Substitutions in a minibinder against a Brasilonema effector-associated domain-containing protein

Target sequence: MWGITGSQSSAQQKPTELWFNGDRLQQFHKALLSAFPTTAKLKQMVRFKLDENLEAIAGGANHSEVVSNLIEWADAEGRLEELLTAARKDNPGNPALKRFDEQMRGG

Starting binder sequence: SEREIVDRIFRAALREVRRRLDRAIRFIRRHAKPSRRAELERIARRWAEGFRRRLEELRRAGFSPEEARYQALVTLRILEKFFGRLEDYIRRN

Predicted structure:
Amino acid sequence: MWGITGSQSSAQQKPTELWFNGDRLQQFHKALLSAFPTTAKLKQMVRFKLDENLEAIAGGANHSEVVSNLIEWADAEGRLEELLTAARKDNPGNPALKRFDEQMRGG
Amino acid sequence: SEREIVDRIFRAALREVRRRLDRAIRFIRRHAKPSRRAELERIARRWAEGFRRRLEELRRAGFSPEEARYQALVTLRILEKFFGRLEDYIRRN
């Protein structure tokens, strides 16, 4: 589900998985940690931009784990692009998010 | 036929999604605060629908029976992680 599934055939891979692979998900994790250094800040973004309850959908033992679980949630719901857009709107000046967003659009 | 085997694998996984949702809804109704029940039930139902759609996509992806079993198991493991977190949230709150 994290974009690293193990088994492969060309018909099996969804566009979402091509958009996000293991390296991209790790980069997204780092960018979200930079833009939302506390769970409280992340919770506010998720509530106001996504109308979701962070603690219910992505609870974890520490902030890094919460961010990882949030990405996993978004991947499973096919909402990774929506999560990136919400994070960018909430923290438009964050350099790591900006760079990640530009890399995902650019090649 | 391989197609029939693959269809049976995914139909069984779809039944497991329904069973897990039913269990989650009962857990919410028994343990969640009344003010939170509607929100938590909406989350659980949305997740079940999303996993149902994912399993339907995988059913059509052209997997062999061995690959289909693997994909169904991975999907169901992630389903359990999500519902487990939701139920843990309820226990804490």

All structures and binding effects described here are computed, and none has been tested by experiment.

1. How does E57S + V74L compare with the starting binder, the first working design? Prediction: The mutant is predicted to be roughly neutral, and the working design stays as it is. Binder positions 57, in helix 2, and 74, in helix 3, make no lasting contact with the target before or after substitution. The binder shifts its placement, but neither new side chain joins the interface.

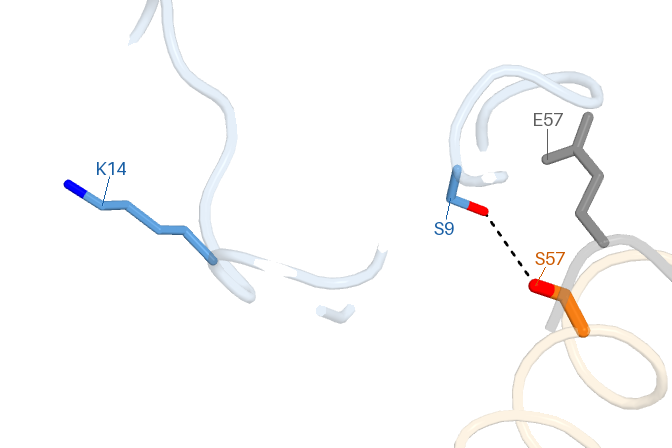
Binder substitution E57S near target S9 and K14, with the old side chain in gray, the new one in orange and target residues in blue. Only one of the repeated predictions is pictured each time, with dashes for its possible hydrogen bonds; the text follows the consensus of the predictions, so the two can differ.

2. What happens with L40Y + R54W, both in helix 2 of the binder? Prediction: Predicted affinity falls sharply, and the mutant is set aside. Binder L40 only grazes target A56, and binder R54 has no steady partner. With bulky aromatics at both sites, no reliable complex is modeled. The rings may be hard to accommodate, but the sparse original contacts do not explain so large a loss.

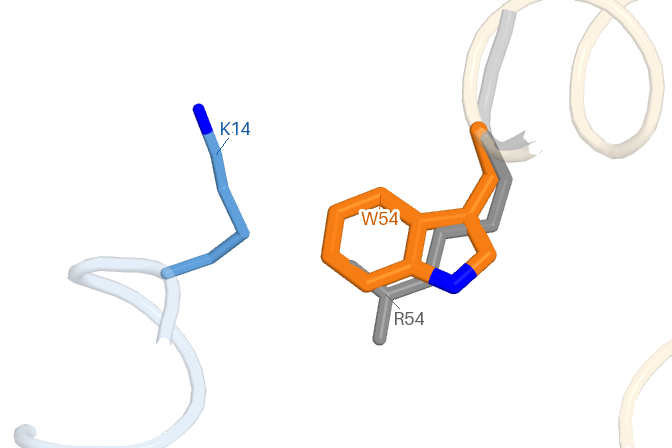
Binder R54W near target K14, with the mutant overlaid on the working design's pose.

3. What is the effect of R18D in helix 1 together with I78M in helix 3? Prediction: The pair is predicted to be beneficial, and this mutant becomes the working design. Binder I78 has no steady target contact, whereas M78 packs against target E72. The longer, unbranched methionine plausibly reaches the nonpolar stem of that glutamate. The binder repositions, and its W47 stops packing against target E77. Position 18 stays off the interface, although an indirect contribution from its charge reversal cannot be excluded.

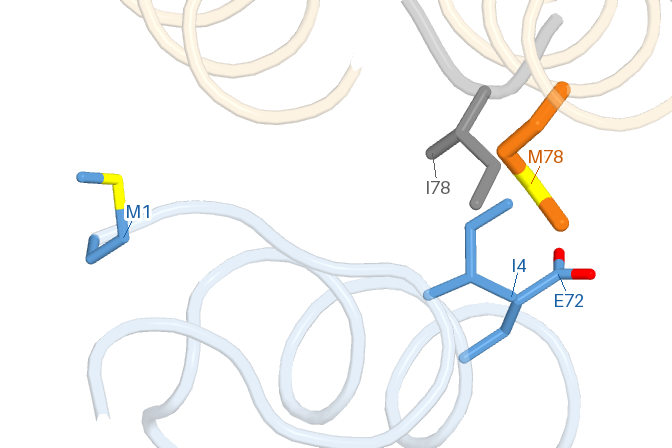
Binder I78M with target M1, I4 and E72.

4. How does the binder respond to R46Y in helix 2 and L86F in helix 3? Prediction: It is expected to be a much weaker binder, so neither substitution is kept. Binder R46 forms salt bridges with target E52 and E77, despite lying near the positive target R79, and binder L86 rests against target A56. The mutant has no dependable binding pose. Tyrosine cannot supply the charge for those bridges, and phenylalanine may crowd the alanine.

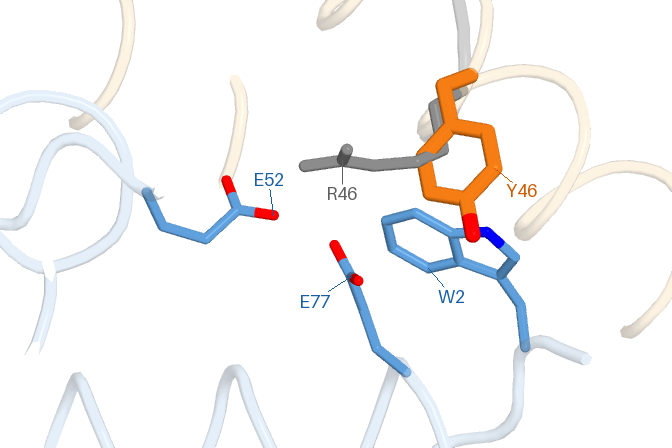
Binder R46Y with target W2, E52 and E77, the mutant superimposed on the working design's pose.

5. What follows from M78L + F82L, one turn apart on helix 3? Prediction: Predicted affinity rises, and both leucines enter the working design. Binder L78 keeps the contact with target E72 and adds target A76. Binder F82 had packed against target E72, W73 and A76, while L82 only brushes W73 and A76. The pose adjusts, and binder W47 again packs against target E77. Removing the ring may let the helices settle better, though the two substitutions cannot be judged separately.

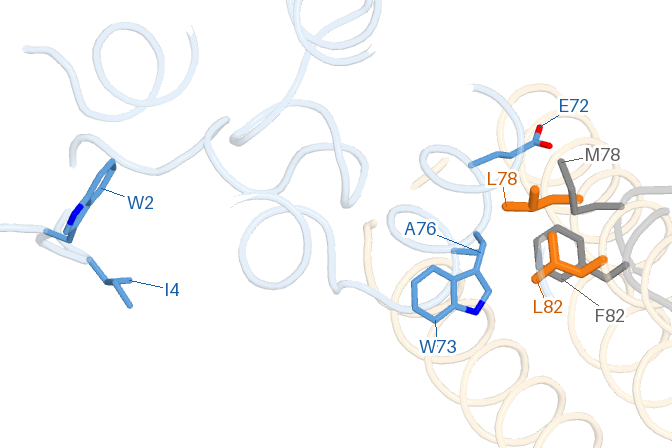
Binder M78L + F82L with target W2, I4, E72, W73 and A76.

6. Is binding altered by R54E in helix 2 with L78V in helix 3? Prediction: The combination is predicted to be strongly deleterious and is dropped. In the working design, binder R54 now hydrogen-bonds to the backbone of target D75, and binder L78 lies against target E72 and A76. The mutant cannot be placed with confidence. Glutamate would bring negative charge toward an acidic stretch, while the shorter valine may fall short of leucine's partners.

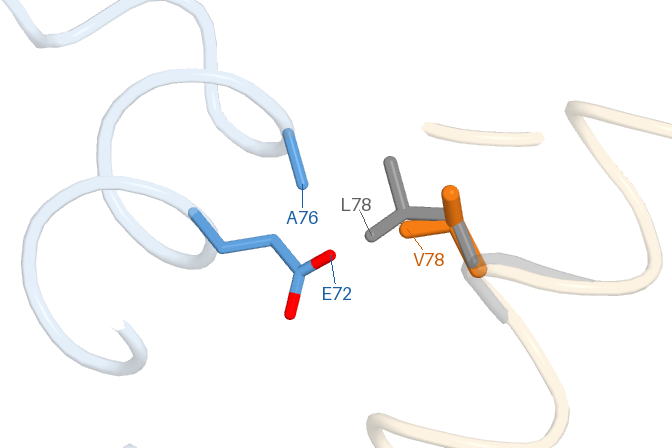
Binder L78V with target E72 and A76, the mutant overlaid on the working design's pose.

7. Where does R85H + Y89S, toward the end of helix 3, leave the binder? Prediction: Predicted affinity drops steeply, and the working design is retained. Binder R85 packs against and hydrogen-bonds to target N69, and it forms a salt bridge with target E72. Binder Y89 hydrogen-bonds to target N53 and covers target E55 and A56. No convincing pose remains after substitution, probably because histidine lacks arginine's reach and steady charge, while serine lacks tyrosine's broad ring.

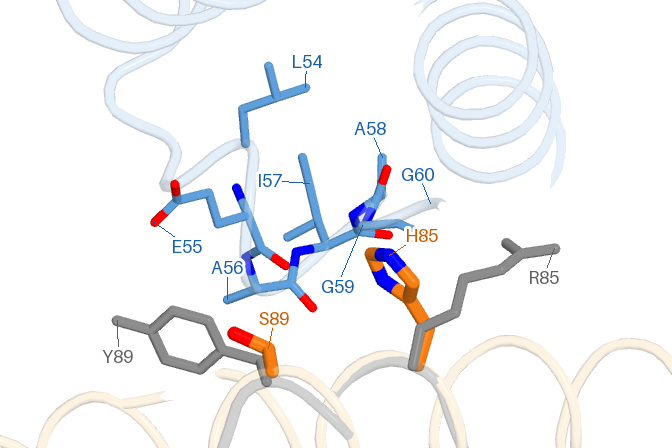
Binder R85H + Y89S beside target L54 through G60, with the mutant placed on the working design's pose.

8. What does L40M in helix 2 do alongside Y89E in helix 3? Prediction: A far weaker binder is expected, and the mutant is discarded. Its position on the target is uncertain. Binder L40 has only a glancing contact with target A56, so the likelier cause is the loss of binder Y89 from target N53, E55 and A56. Glutamate removes the aromatic surface and could be repelled by E55.

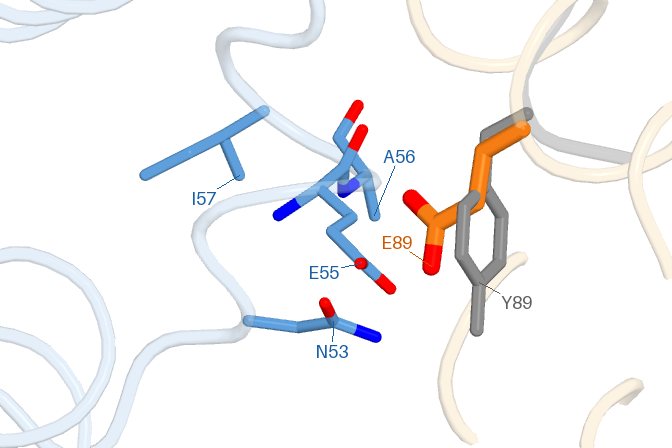
Binder Y89E with target N53, E55, A56 and I57, the mutant superimposed on the working design's pose.

9. How does R46M + L86Y, spanning helices 2 and 3, fare? Prediction: These substitutions are predicted to be highly deleterious together and are not adopted. Modeling gives no trustworthy complex. Methionine at binder position 46 is long and flexible like arginine, but it cannot form salt bridges with target E52 and E77. Tyrosine may also be too large for the spot where binder L86 meets target A56.

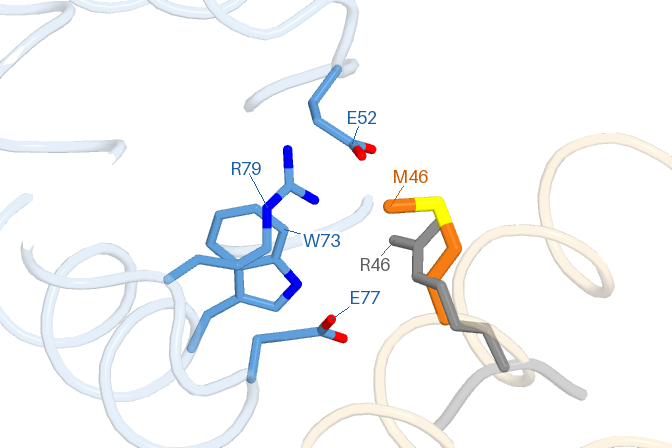
Binder R46M with target E52, W73, E77 and R79.

10. What results from R46K in helix 2 and L82V in helix 3? Prediction: Predicted affinity falls a long way, and the working design stands. No well-defined pose is found. Lysine preserves the charge of binder R46, but may not span target E52 and E77 as arginine's broad guanidinium group does. Binder L82 already has only light contact with target W73 and A76, and valine is shorter still. Either change could be responsible.

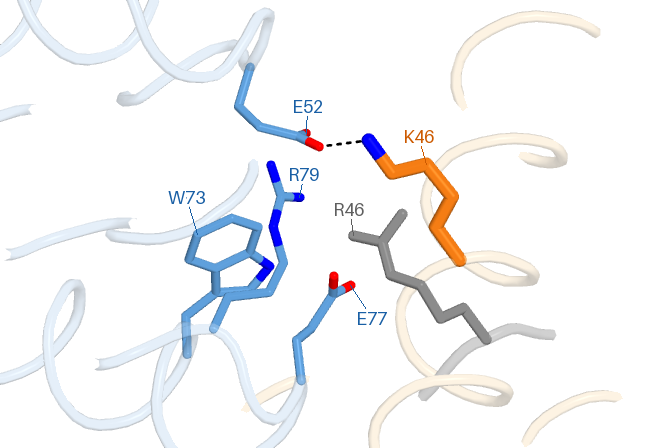
Binder R46K with target E52, W73, E77 and R79.

11. What is the outcome of L14R in helix 1 with L82M in helix 3? Prediction: The mutant is expected to be a stronger binder and takes over as the working design. Where binder L82 skimmed target W73 and A76, M82 packs against both. Methionine's flexible chain seems to fill this nonpolar site without the rigid bulk of phenylalanine. Binder position 14 has no steady target contact as leucine or arginine, so M82 is the more apparent explanation, though it is not tested alone.

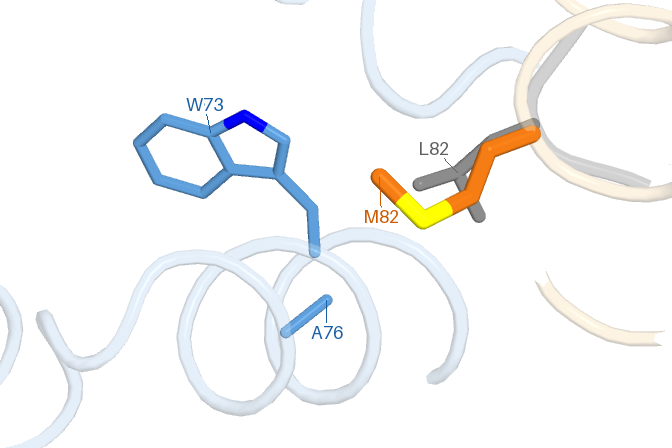
Binder L82M with target W73 and A76.

12. How do E39Q + R46S, both on helix 2, affect binding? Prediction: They are predicted to be severely deleterious and are left behind. Binder E39 forms a salt bridge with target R47, whereas Q39 merely grazes target N53. Binder S46 hydrogen-bonds to target E77, but loses arginine's packing there and its salt bridges to E52 and E77. In the shifted pose, binder F51 meets target A76, and binder E57 approaches the like-charged target E17. Neutral polar groups appear to be poor replacements for these charge pairs.

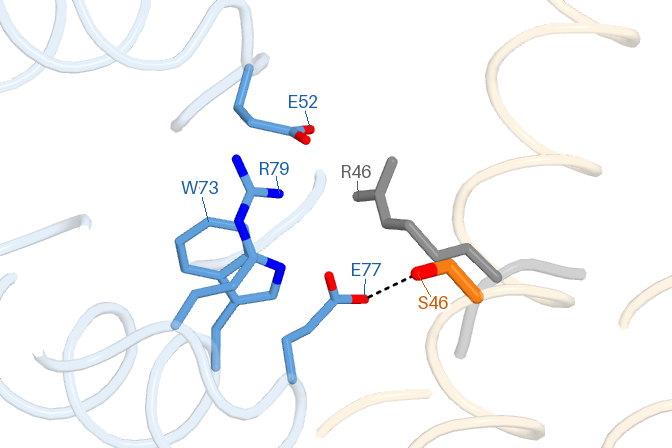
Binder R46S with target E52, W73, E77 and R79.

13. What happens when R46N in helix 2 is combined with R85Y in helix 3? Prediction: Much weaker binding is expected, so the working design keeps both arginines. The mutant yields no credible arrangement on the target. Asparagine cannot reproduce the salt bridges from binder R46 to target E52 and E77. Tyrosine might hydrogen-bond to target N69 as binder R85 does, but it has no charge to pair with target E72.

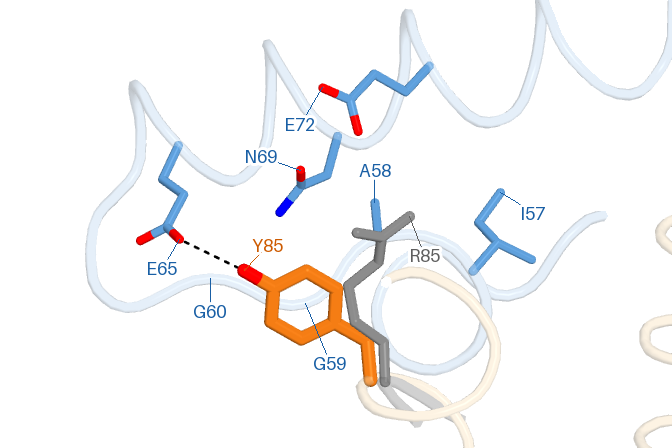
Binder R85Y with target I57, A58, G59, G60, E65, N69 and E72.

14. How does F51L + R54K, within helix 2, compare with the working design? Prediction: Predicted affinity is far lower, and the mutant is passed over. Binder F51 has no steady target contact, while L51 packs against target A76 in an altered pose. Binder R54 now lightly touches target T5 and D75, and K54 retains only the touch on D75. These small differences do not account for the loss. One possibility is that F51 supports the binder's own helix packing.

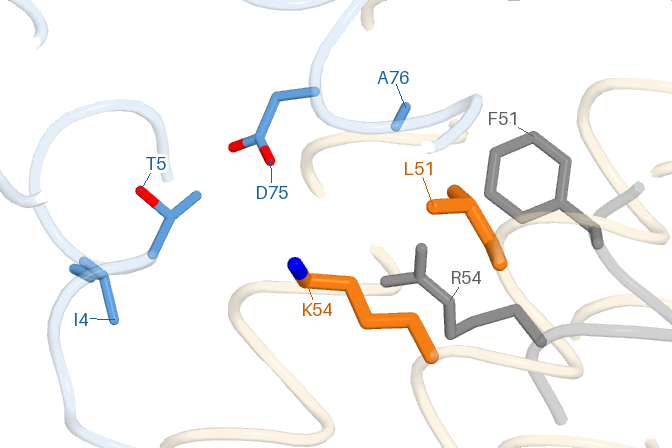
Binder F51L + R54K with target I4, T5, D75 and A76.

15. What comes of L40K in helix 2 plus Y70E in helix 3? Prediction: The pair is predicted to be deleterious and is not carried forward. Binder position 40 grazes target A56 as either leucine or lysine. Binder Y70 packs against and hydrogen-bonds to target Q8, whereas E70 finds no steady partner. The binder moves, bringing its F51 against target A76. Losing the tyrosine contact is a plausible cause, although lysine may also disturb the binder's own packing.

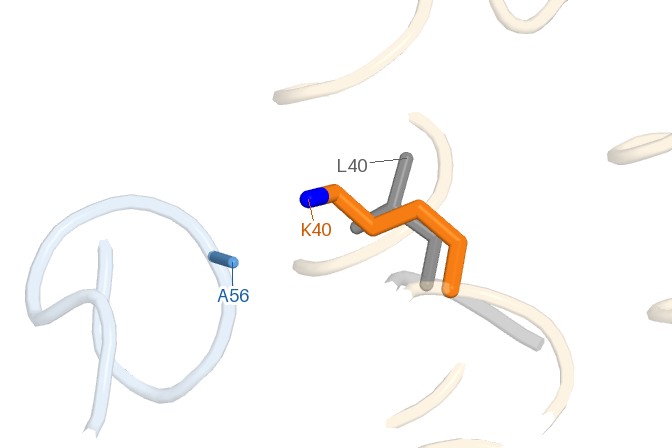
Binder L40K with target A56.

16. What is expected of T75N + R85Y, both on helix 3? Prediction: Predicted affinity declines greatly, and the working design is unchanged. The complex can no longer be modeled reliably. Binder T75 has no steady target contact, so suspicion falls on replacing binder R85, which engages target N69 and E72. Asparagine could also weaken the helix, however, so the arginine's role is not isolated.

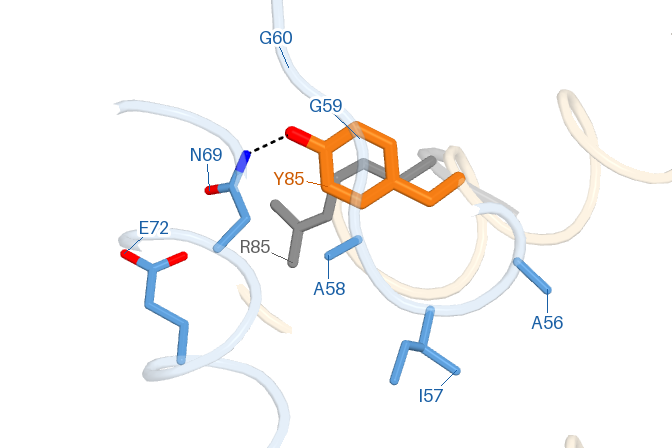
Binder R85Y with target A56, I57, A58, G59, G60, N69 and E72.

17. What effect does W47E in helix 2 have together with L78M in helix 3? Prediction: The mutant is expected to be a far weaker binder and is not retained. No secure pose emerges. Binder W47 packs against target I57, W73 and E77 and hydrogen-bonds to E77. Glutamate strips away that large ring and puts a negative charge by an acidic residue. Binder L78 packs against target E72, as methionine did in an earlier working design, which points to W47E as the probable main cause.

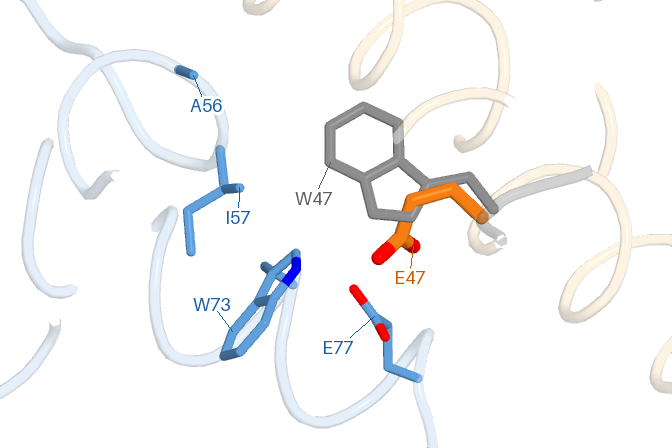
Binder W47E with target A56, I57, W73 and E77, the mutant overlaid on the working design's pose.

18. How does binding respond to K81H + R85F, on successive turns of helix 3? Prediction: The substitutions are predicted to be strongly deleterious, and the working design remains in place. Binder K81 and R85 both form salt bridges with target E72, and R85 also hydrogen-bonds to target N69. The mutant's placement is unresolved. Histidine is mostly uncharged and phenylalanine is nonpolar, so E72 would likely be left without a positive partner.

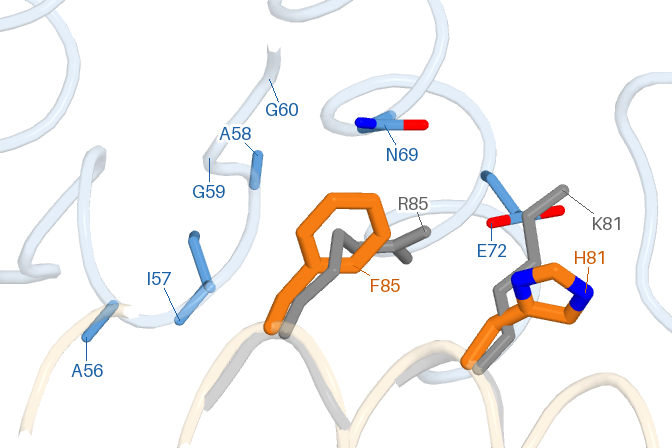
Binder K81H + R85F with target A56, I57, A58, G59, G60, N69 and E72, the mutant placed on the working design's pose.

The best design overall is mutant 11, which carries L14R + R18D + I78L + F82M relative to the start. It is predicted to bind far more strongly than the starting binder, and its interface is modeled with confidence.

Final binder sequence: SEREIVDRIFRAARREVDRRLDRAIRFIRRHAKPSRRAELERIARRWAEGFRRRLEELRRAGFSPEEARYQALVTLRLLEKMFGRLEDYIRRN

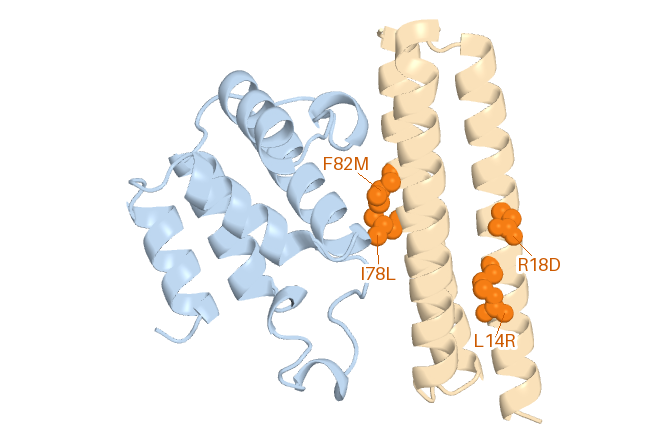
The whole final complex, with the target in pale blue, the binder in pale orange and side chains that differ from the start as orange spheres.

For this target, the predictions favor a nonpolar center bordered by matched charges, presented on binder helices 2 and 3. At the center, they favor tryptophan at binder position 47 against target I57, W73 and E77. Medium-sized, nonpolar side chains suit the surrounding sites: binder L78 on target E72, M82 on W73 and A76, and L86 on A56.

Around this center, the predictions favor long, positive side chains facing the target's glutamates, with binder R46 bridging target E52 and E77, binder K81 pairing with target E72, and binder R85 engaging both E72 and N69. Binder E39 complements target R47. Tyrosines supply both packing and hydrogen bonds, with binder Y89 at target N53, E55 and A56, and binder Y70 at target Q8.

The predictions disfavor mutants that replace binder R46, even with lysine, or remove the positive charges facing target E72. They also disfavor those with glutamate at binder position 47, 54, 70 or 89, valine at 78 or 82, or an aromatic ring at 86. Because every mutant carries two substitutions, these preferences for individual positions remain inferences.